# Tuning a minibinder against a PepSY-like protein

The target is a putative beta-lactamase-inhibitor-like PepSY-like domain-containing protein from Flavobacteriaceae: MKTLNLKNTVLLLICIFGFSISASAQKTTIQVNELPENANSFIKQHFKNETVSYVIKEEEFLVIDEYKVALSDGTEIEFNKNGNWKEISNKTKGIKSSVIPNKILNYCTKSFPNTSIKKIEKSRWKYDVELSNDLDLEFDSDGNFKRIDD

The starting design is a 70-residue helical minibinder: VPFSPEERAFMAEVLRILKRRLKRTRSPEERRRLGIEYTRIYNALAAGKAEDEAAKEELLRLMRRIYAEQ

Predicted complex (target, then binder):
């Protein structure tokens, strides 16, 4: 005998409704010419020998949140809705040095020789840097070293 | 020359010690020295082997010194 009680029915409906809310967040593959112009210029300036493998536009409730770009060398770039980068990564080769602020690059080269920078995140207040030796470094918005994070 | 499971466990322990020291040090010079030691041991563990027996023994000696100093 199948016993359906109100709790199980409500849980099923909550799961269905919760899944529908998740589906309102959309990822759409787009053409490179649909990127903001400054994002395209950044890619052309620093990655002129690379091709764009794909571009994903992420929206929440039909509002653009970010653009994710994958390049032929394994570089991945996240741009905000205004076309400014907020994260660059290349987990296999390390990220290209030309995109790294000079103070950050110099510090990592001096203090952690024989590493590569696998990821850099930029926010209003700081930079977060992931090295190939599994250390995470924090820098202030001026590029000065702050601490080694967890 | 490969590392044994016991040697790999020791390397992991020494990396935890060095990471803790790296987080605590306020000396840029000490941080650079510890960074070099940490990276050397990390890369050796990731490779799973040393270049030769002499390189392996030198690395183990460094690790024993670091462990003893805590």
């Amino acid at each position: 005998m199948k016993t359906l009680n109100l709790k199980n029915t409500v849980l099923l409906l909550i799961c269905i409704f919760g899944f529908s809310i998740s589906a309102s967040a959309q990822k759409t593959t787009i053409q490179v010419n649909e990127l903001p112009e400054n994002a395209n210029s950044f890619i052309k300036q620093h990655f002129k020998n690379e091709t764009v493998s794909y571009v994903i536009k992420e929206e929440e409730f039909l509002v653009i949140d970010e653009y994710k770009v994958a390049l032929s060398d394994g570089t991945e770039i996240e741009f905000n809705k205004n076309g400014n980068w907020k994260e660059i990564s290349n987990k296999t080769k390390g990220i290209k040095s030309s995109v790294i602020p000079n103070k950050i690059l110099n510090y990592c080269t001096k203090s952690f020789p024989n590493t590569s920078i696998k990821k850099i995140e930029k926010s209003r207040w700081k930079y977060d840097v992931e090295l190939s030796n599994d250390l995470d470094l924090e820098f202030d918005s001026d590029g000065n070293f702050k601490r080694i994070d967890d | 020359v490969p590392f044994s499971p016991e040697e790999r466990a020791f390397m992991a322990e020494v990396l935890r010690i060095l990471k803790r020291r790296l987080k605590r040090t306020r000396s840029p010079e000490e941080r650079r020295r510890l960074g070099i030691e940490y990276t050397r041991i990390y890369n050796a563990l990731a490779a799973g082997k040393a270049e030769d027996e002499a390189a392996k023994e030198e690395l183990l000696r460094l690790m024993r010194r670091i462990y003893a100093e805590q």

The site spans a target helix carrying Y107, K110 and S111, the loop from F112 to T115, and the stretches S132–L135 and F145–D150. Binder helix 1 lies against F112, L135, I148 and D150, while helix 2 runs from Y107 to N133 and D134. Residues numbered above 100 belong to the target, and the rest to the binder. All structures and binding outcomes here are computer predictions, not measurements.

## The flanks of the site

What does P28E/Y42W do to the starting design? Predicted affinity increases, making this the best design so far. P28 had no lasting contact, whereas E28 rests against the target's Y107 and hydrogen bonds to it. W42 keeps the tyrosine's contacts with N133 and D134 and adds a hydrogen bond to the S132 backbone. Either mutation could be responsible.

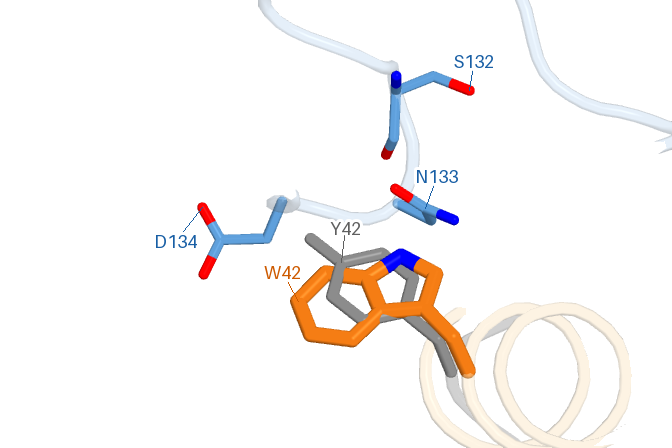
Y42W beside S132, N133 and D134, with the old side chain gray, the new one orange and the target's residues blue. The close-ups each come from a single predicted structure, whose polar contacts are dashed; the text goes by what most predictions agree on, which may be fewer bonds.

## Helix 1 and the target's aspartates

How does K19R compare with that design? Predicted affinity is essentially unchanged, so K19 stays. Arginine keeps the lysine's contact with L135 and adds a salt bridge and a backbone hydrogen bond to D134. Exposed polar pairs must compete with water, which may be why these bring no gain.

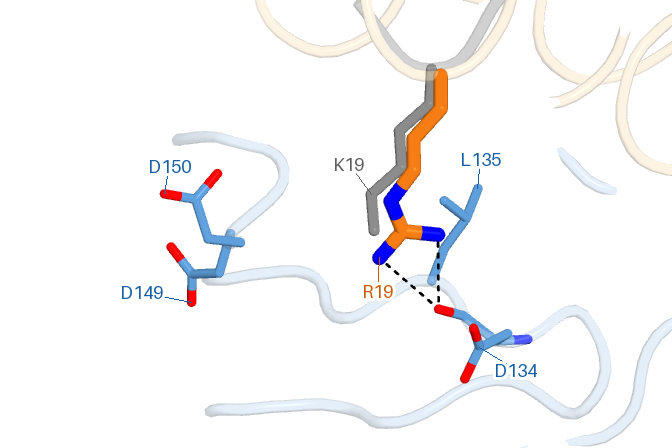
K19R with the target's D134, L135, D149 and D150.

What about K19R/K23E/R31A? Predicted affinity decreases sharply, and the binder cannot be placed reliably. K23 formed a salt bridge with D150, so glutamate would replace attraction with repulsion. Alanine cannot reproduce R31's hydrogen bond to Y107 or its reach to F145. Since K19R alone was neutral, these two are the likelier causes.

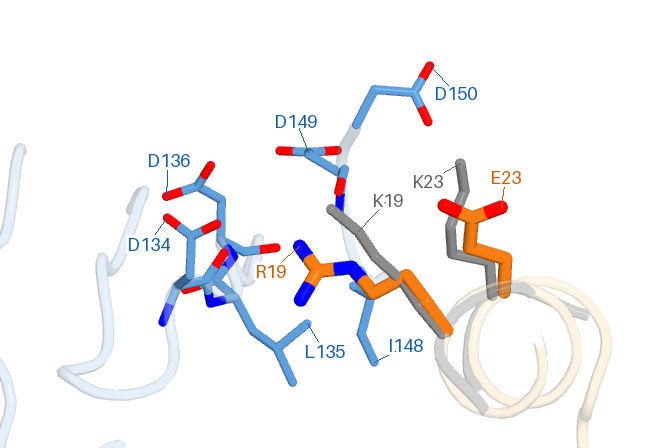
K19R and K23E laid onto the earlier pose, near D134, L135, I148 and D150.

## Around K110 and F112

Where does L22E/R32L lead? It is predicted to destabilize the complex severely, leaving no trustworthy arrangement. L22 sat against F112 and I148, a greasy patch where a carboxylate would be costly to bury. R32L removes a positive charge near the target's K110, but its own effect is hidden here.

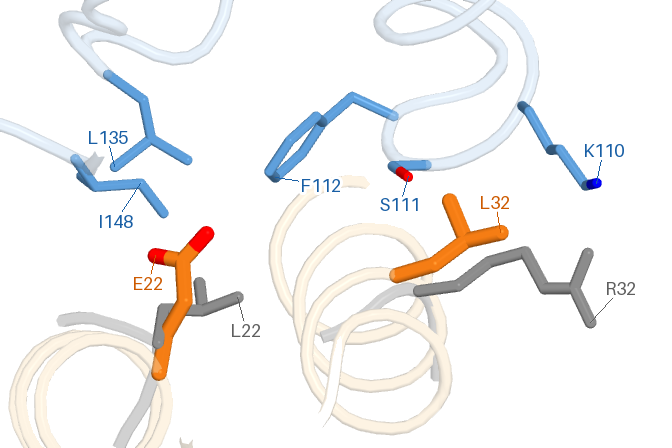
L22E and R32L laid onto the earlier pose, with K110, S111, F112, L135 and I148.

What happens with R32H alone? Predicted affinity decreases. R32 leans on K110 despite their like charges. Histidine keeps that contact, avoids the repulsion and hydrogen bonds to the K110 backbone. That looks favorable on paper, so the contacts do not explain the loss.

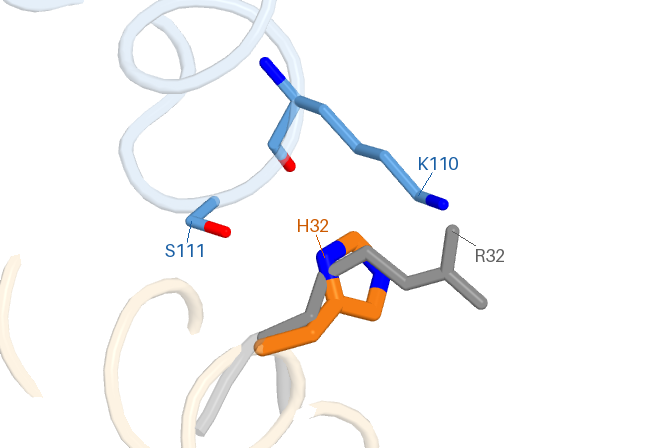
R32H next to the target's K110 and S111.

And K19W/R32N? The pair is predicted to destabilize the complex greatly. Where K19 lay against L135, tryptophan only grazes L135 and D150, and the short asparagine scarcely reaches K110 and S111. E28 also loses its hydrogen bond to Y107. The interface seems to loosen in several places, so neither mutation can be singled out.

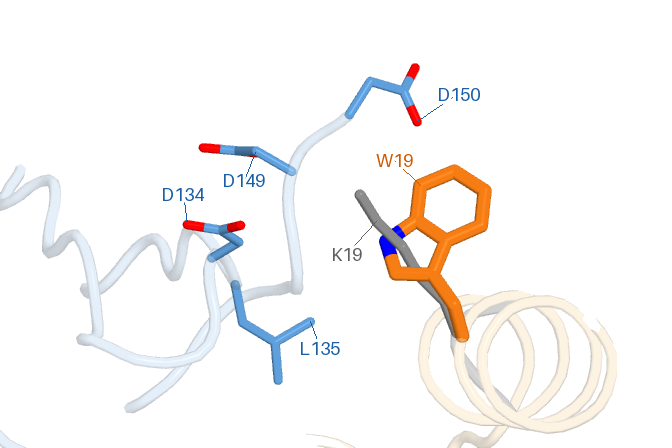
K19W with D134, L135, D149 and D150.

## The I148 edge and the central patch

How does K23H/E53P/L60F fare? Predicted affinity increases, and all three mutations join the best design so far. H23 trades the lysine's salt bridge for hydrogen bonds to D150 and the I148 backbone. Positions 53 and 60, in helix 3, have no steady contact with the target before or after. Histidine is the obvious candidate, though the others could act through the binder's fold.

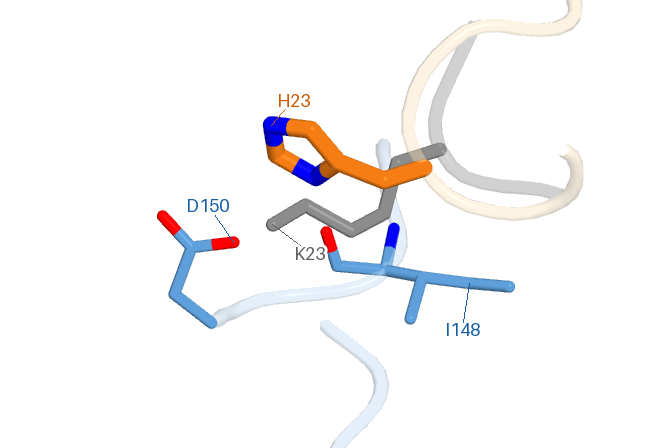
K23H beside the target's I148 and D150.

What comes of L22F/I36L/Y38F? Predicted affinity decreases steeply, with no dependable binding geometry. L22F puts a larger ring against F112 and I148, I36L reshapes the side chain touching P113, and Y38F deletes the hydroxyl that bonded to the N133 backbone. Each looks conservative, yet together they are not tolerated.

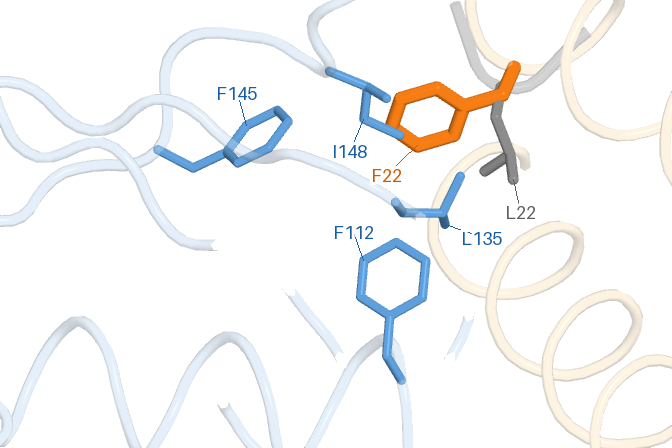
L22F laid onto the earlier pose, among F112, L135, F145 and I148.

What does G35K/Y38Q/T39M do? It is predicted to destabilize the complex heavily, and the binder's position becomes uncertain. G35 just brushed S111 and F112, where a lysine may not fit. Glutamine gives up Y38's ring against N133 and L135, and methionine lacks the hydroxyl with which T39, next to T115, bonded to N133. Any of these could contribute.

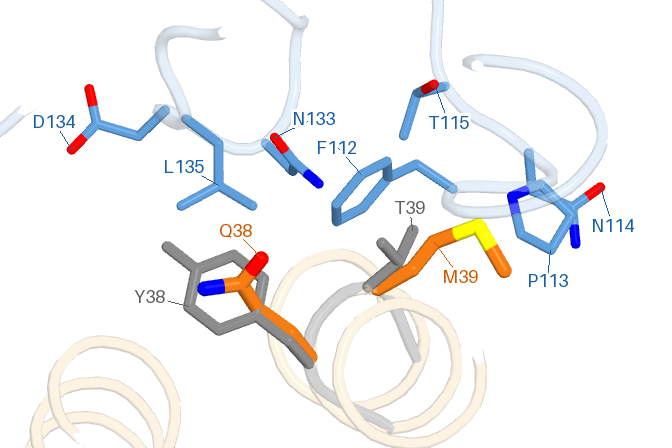
Y38Q and T39M laid onto the earlier pose, facing F112–T115 and N133–L135.

What if position 23 changes again, with H23L? Predicted affinity increases, giving a new best design so far. Leucine gives up the histidine's hydrogen bonds and instead nestles against I148 and D150. As the only mutation, it earns the credit. Covering I148 with a nonpolar side chain is apparently worth more than polar bonds at this edge.

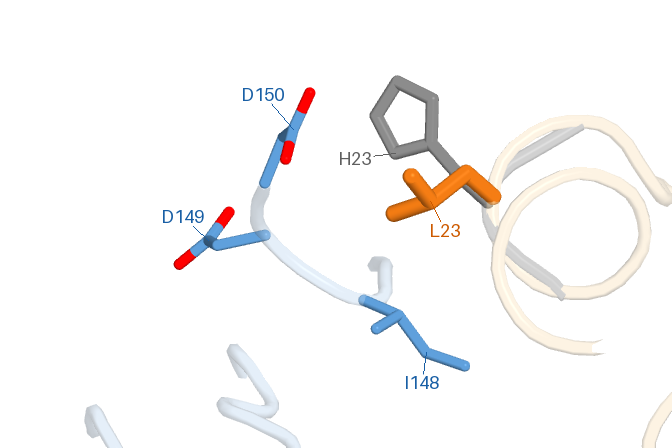
H23L with I148, D149 and D150.

## Helix 2 along N133

How does K19S/E28D/Y38L compare? Predicted affinity decreases drastically, and no convincing complex emerges. All three side chains shrink. Serine probably falls short of L135, aspartate may not reach Y107, and leucine cannot make Y38's hydrogen bond to N133. This variant cannot separate their effects.

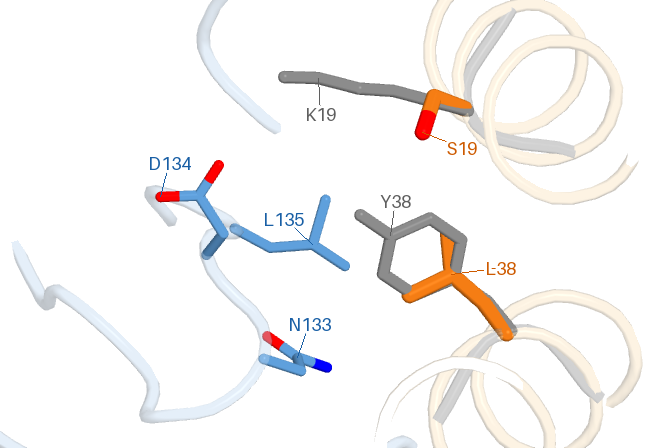
K19S and Y38L laid onto the earlier pose, near N133, D134 and L135.

What does the reversion W42Y show? Predicted affinity holds about level, and W42 is kept. Tyrosine loses the hydrogen bond to S132 but still covers N133 and D134. That bond therefore seems dispensable, which hints that P28E supplied the gain in the first variant.

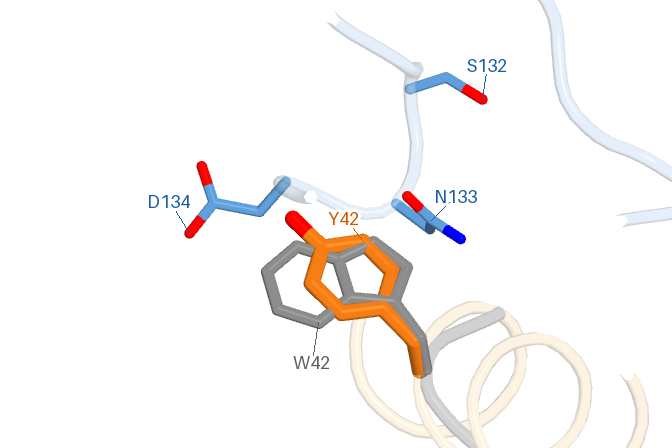
W42Y beside S132, N133 and D134.

And A12V/R32H/Y38M? This combination is predicted to destabilize the complex severely, with no reliable placement of the binder. A12 had no steady target contact. R32H, facing K110 and S111, was already unfavorable alone, and methionine has neither Y38's ring nor its hydroxyl for N133. Those two are the more plausible causes.

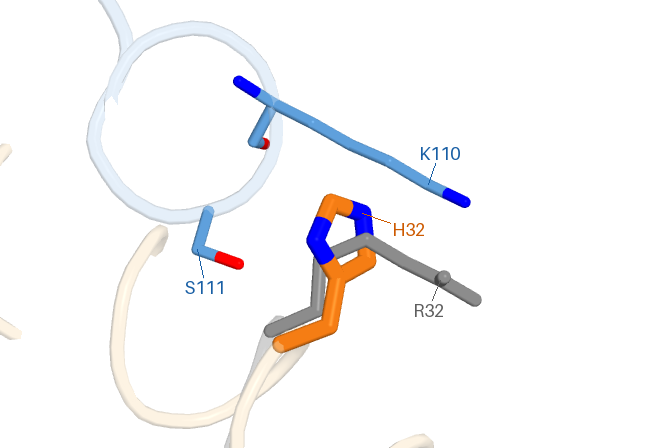
R32H with the target's K110 and S111.

What does Y38L do by itself? Predicted affinity decreases sharply. Leucine still touches N133 and L135, but the hydrogen bond to the N133 backbone is gone. Elsewhere, L22 leaves F112 and N43 loses its bond to the N114 backbone, while R32 gains a bond to the K110 backbone and T39 meets N114. The tyrosine seems to set how the whole binder sits, consistent with the large losses in every variant that replaces it.

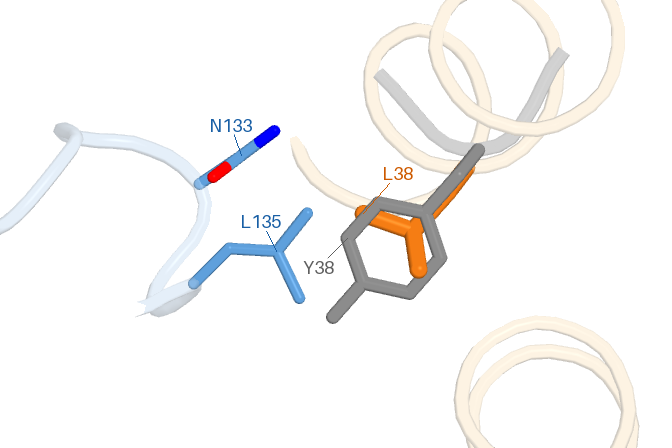
Y38L against N133 and L135.

## Beside Y107

What is the effect of E28V? It is predicted to destabilize the complex strongly. Glutamate lay against Y107 and hydrogen bonded to it, while the short, nonpolar valine makes no lasting target contact. L22 also slips off F112, suggesting that E28 helps hold more distant parts of the interface in place.

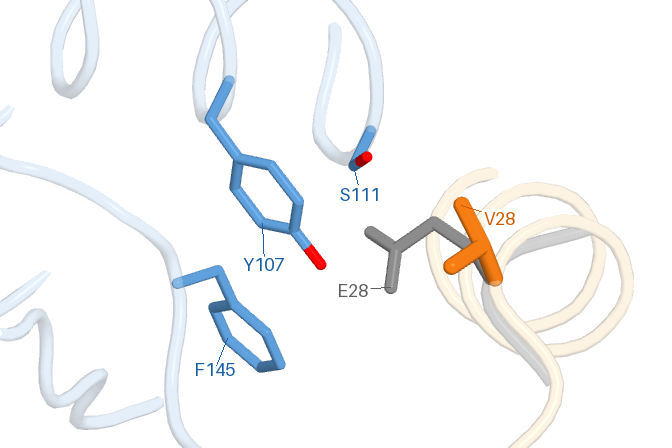
E28V with Y107, S111 and F145.

How about E28A/R31N? Predicted affinity decreases by a wide margin. Alanine only skims Y107, although N31 still touches F145 as the arginine did. The binder appears to shift: K19 gains a salt bridge with D134, L22 trades F112 for L135, L23 reaches D149, and W42 loses its bond to S132. The resemblance to E28V points to position 28, though R31N may contribute.

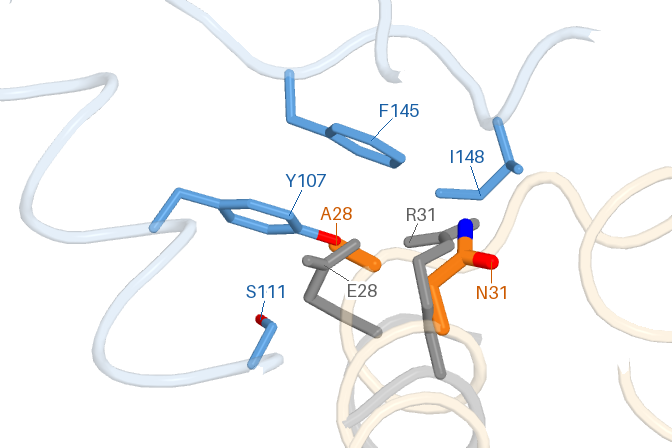
E28A and R31N near Y107, S111, F145 and I148.

## The whole interface

The best design overall is the H23L variant, which differs from the start by K23L/P28E/Y42W/E53P/L60F. Its predicted affinity is far higher than the starting design's, and its interface is modelled with confidence.

Its sequence is: VPFSPEERAFMAEVLRILKRRLLRTRSEEERRRLGIEYTRIWNALAAGKAEDPAAKEELFRLMRRIYAEQ

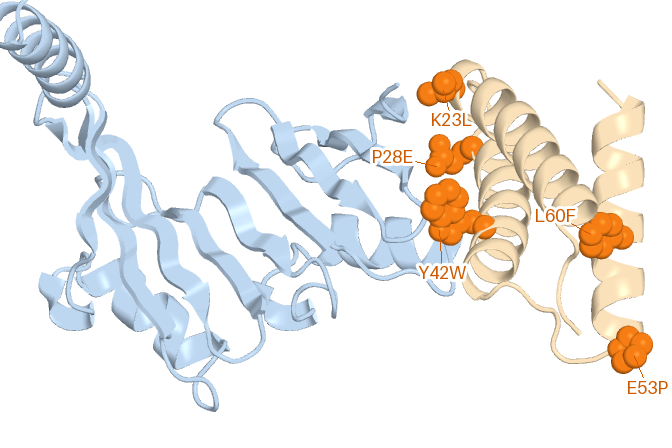
The final complex, with the target pale blue, the binder pale orange and the side chains that differ from the start as orange spheres.

So what does this target want? The predictions favor a binder with tyrosine at 38, bonding to the target's N133 backbone and covering L135, and glutamate at 28, long and polar enough to engage Y107. Replacing either with a smaller nonpolar residue is very costly on its own. They also favor leucine at 23 against I148, and arginine over histidine at 32, despite the nearby K110.

Position 42 accepts tryptophan or tyrosine over N133 and D134, and position 19 accepts lysine or arginine against L135. L22 on F112 and I148, R31 on F145, I36 on P113, T39 on N133 and the small G35 look worth keeping, though they were only changed alongside other mutations. N43, which bonds to the N114 backbone, was never varied.

The predictions argue against acidic residues at 22 or 23 and bulk at 35, again on evidence from combined mutations. They also give little reason to chase extra hydrogen bonds or salt bridges for their own sake, as those added at 19, 32 and 42 bring no clear predicted benefit.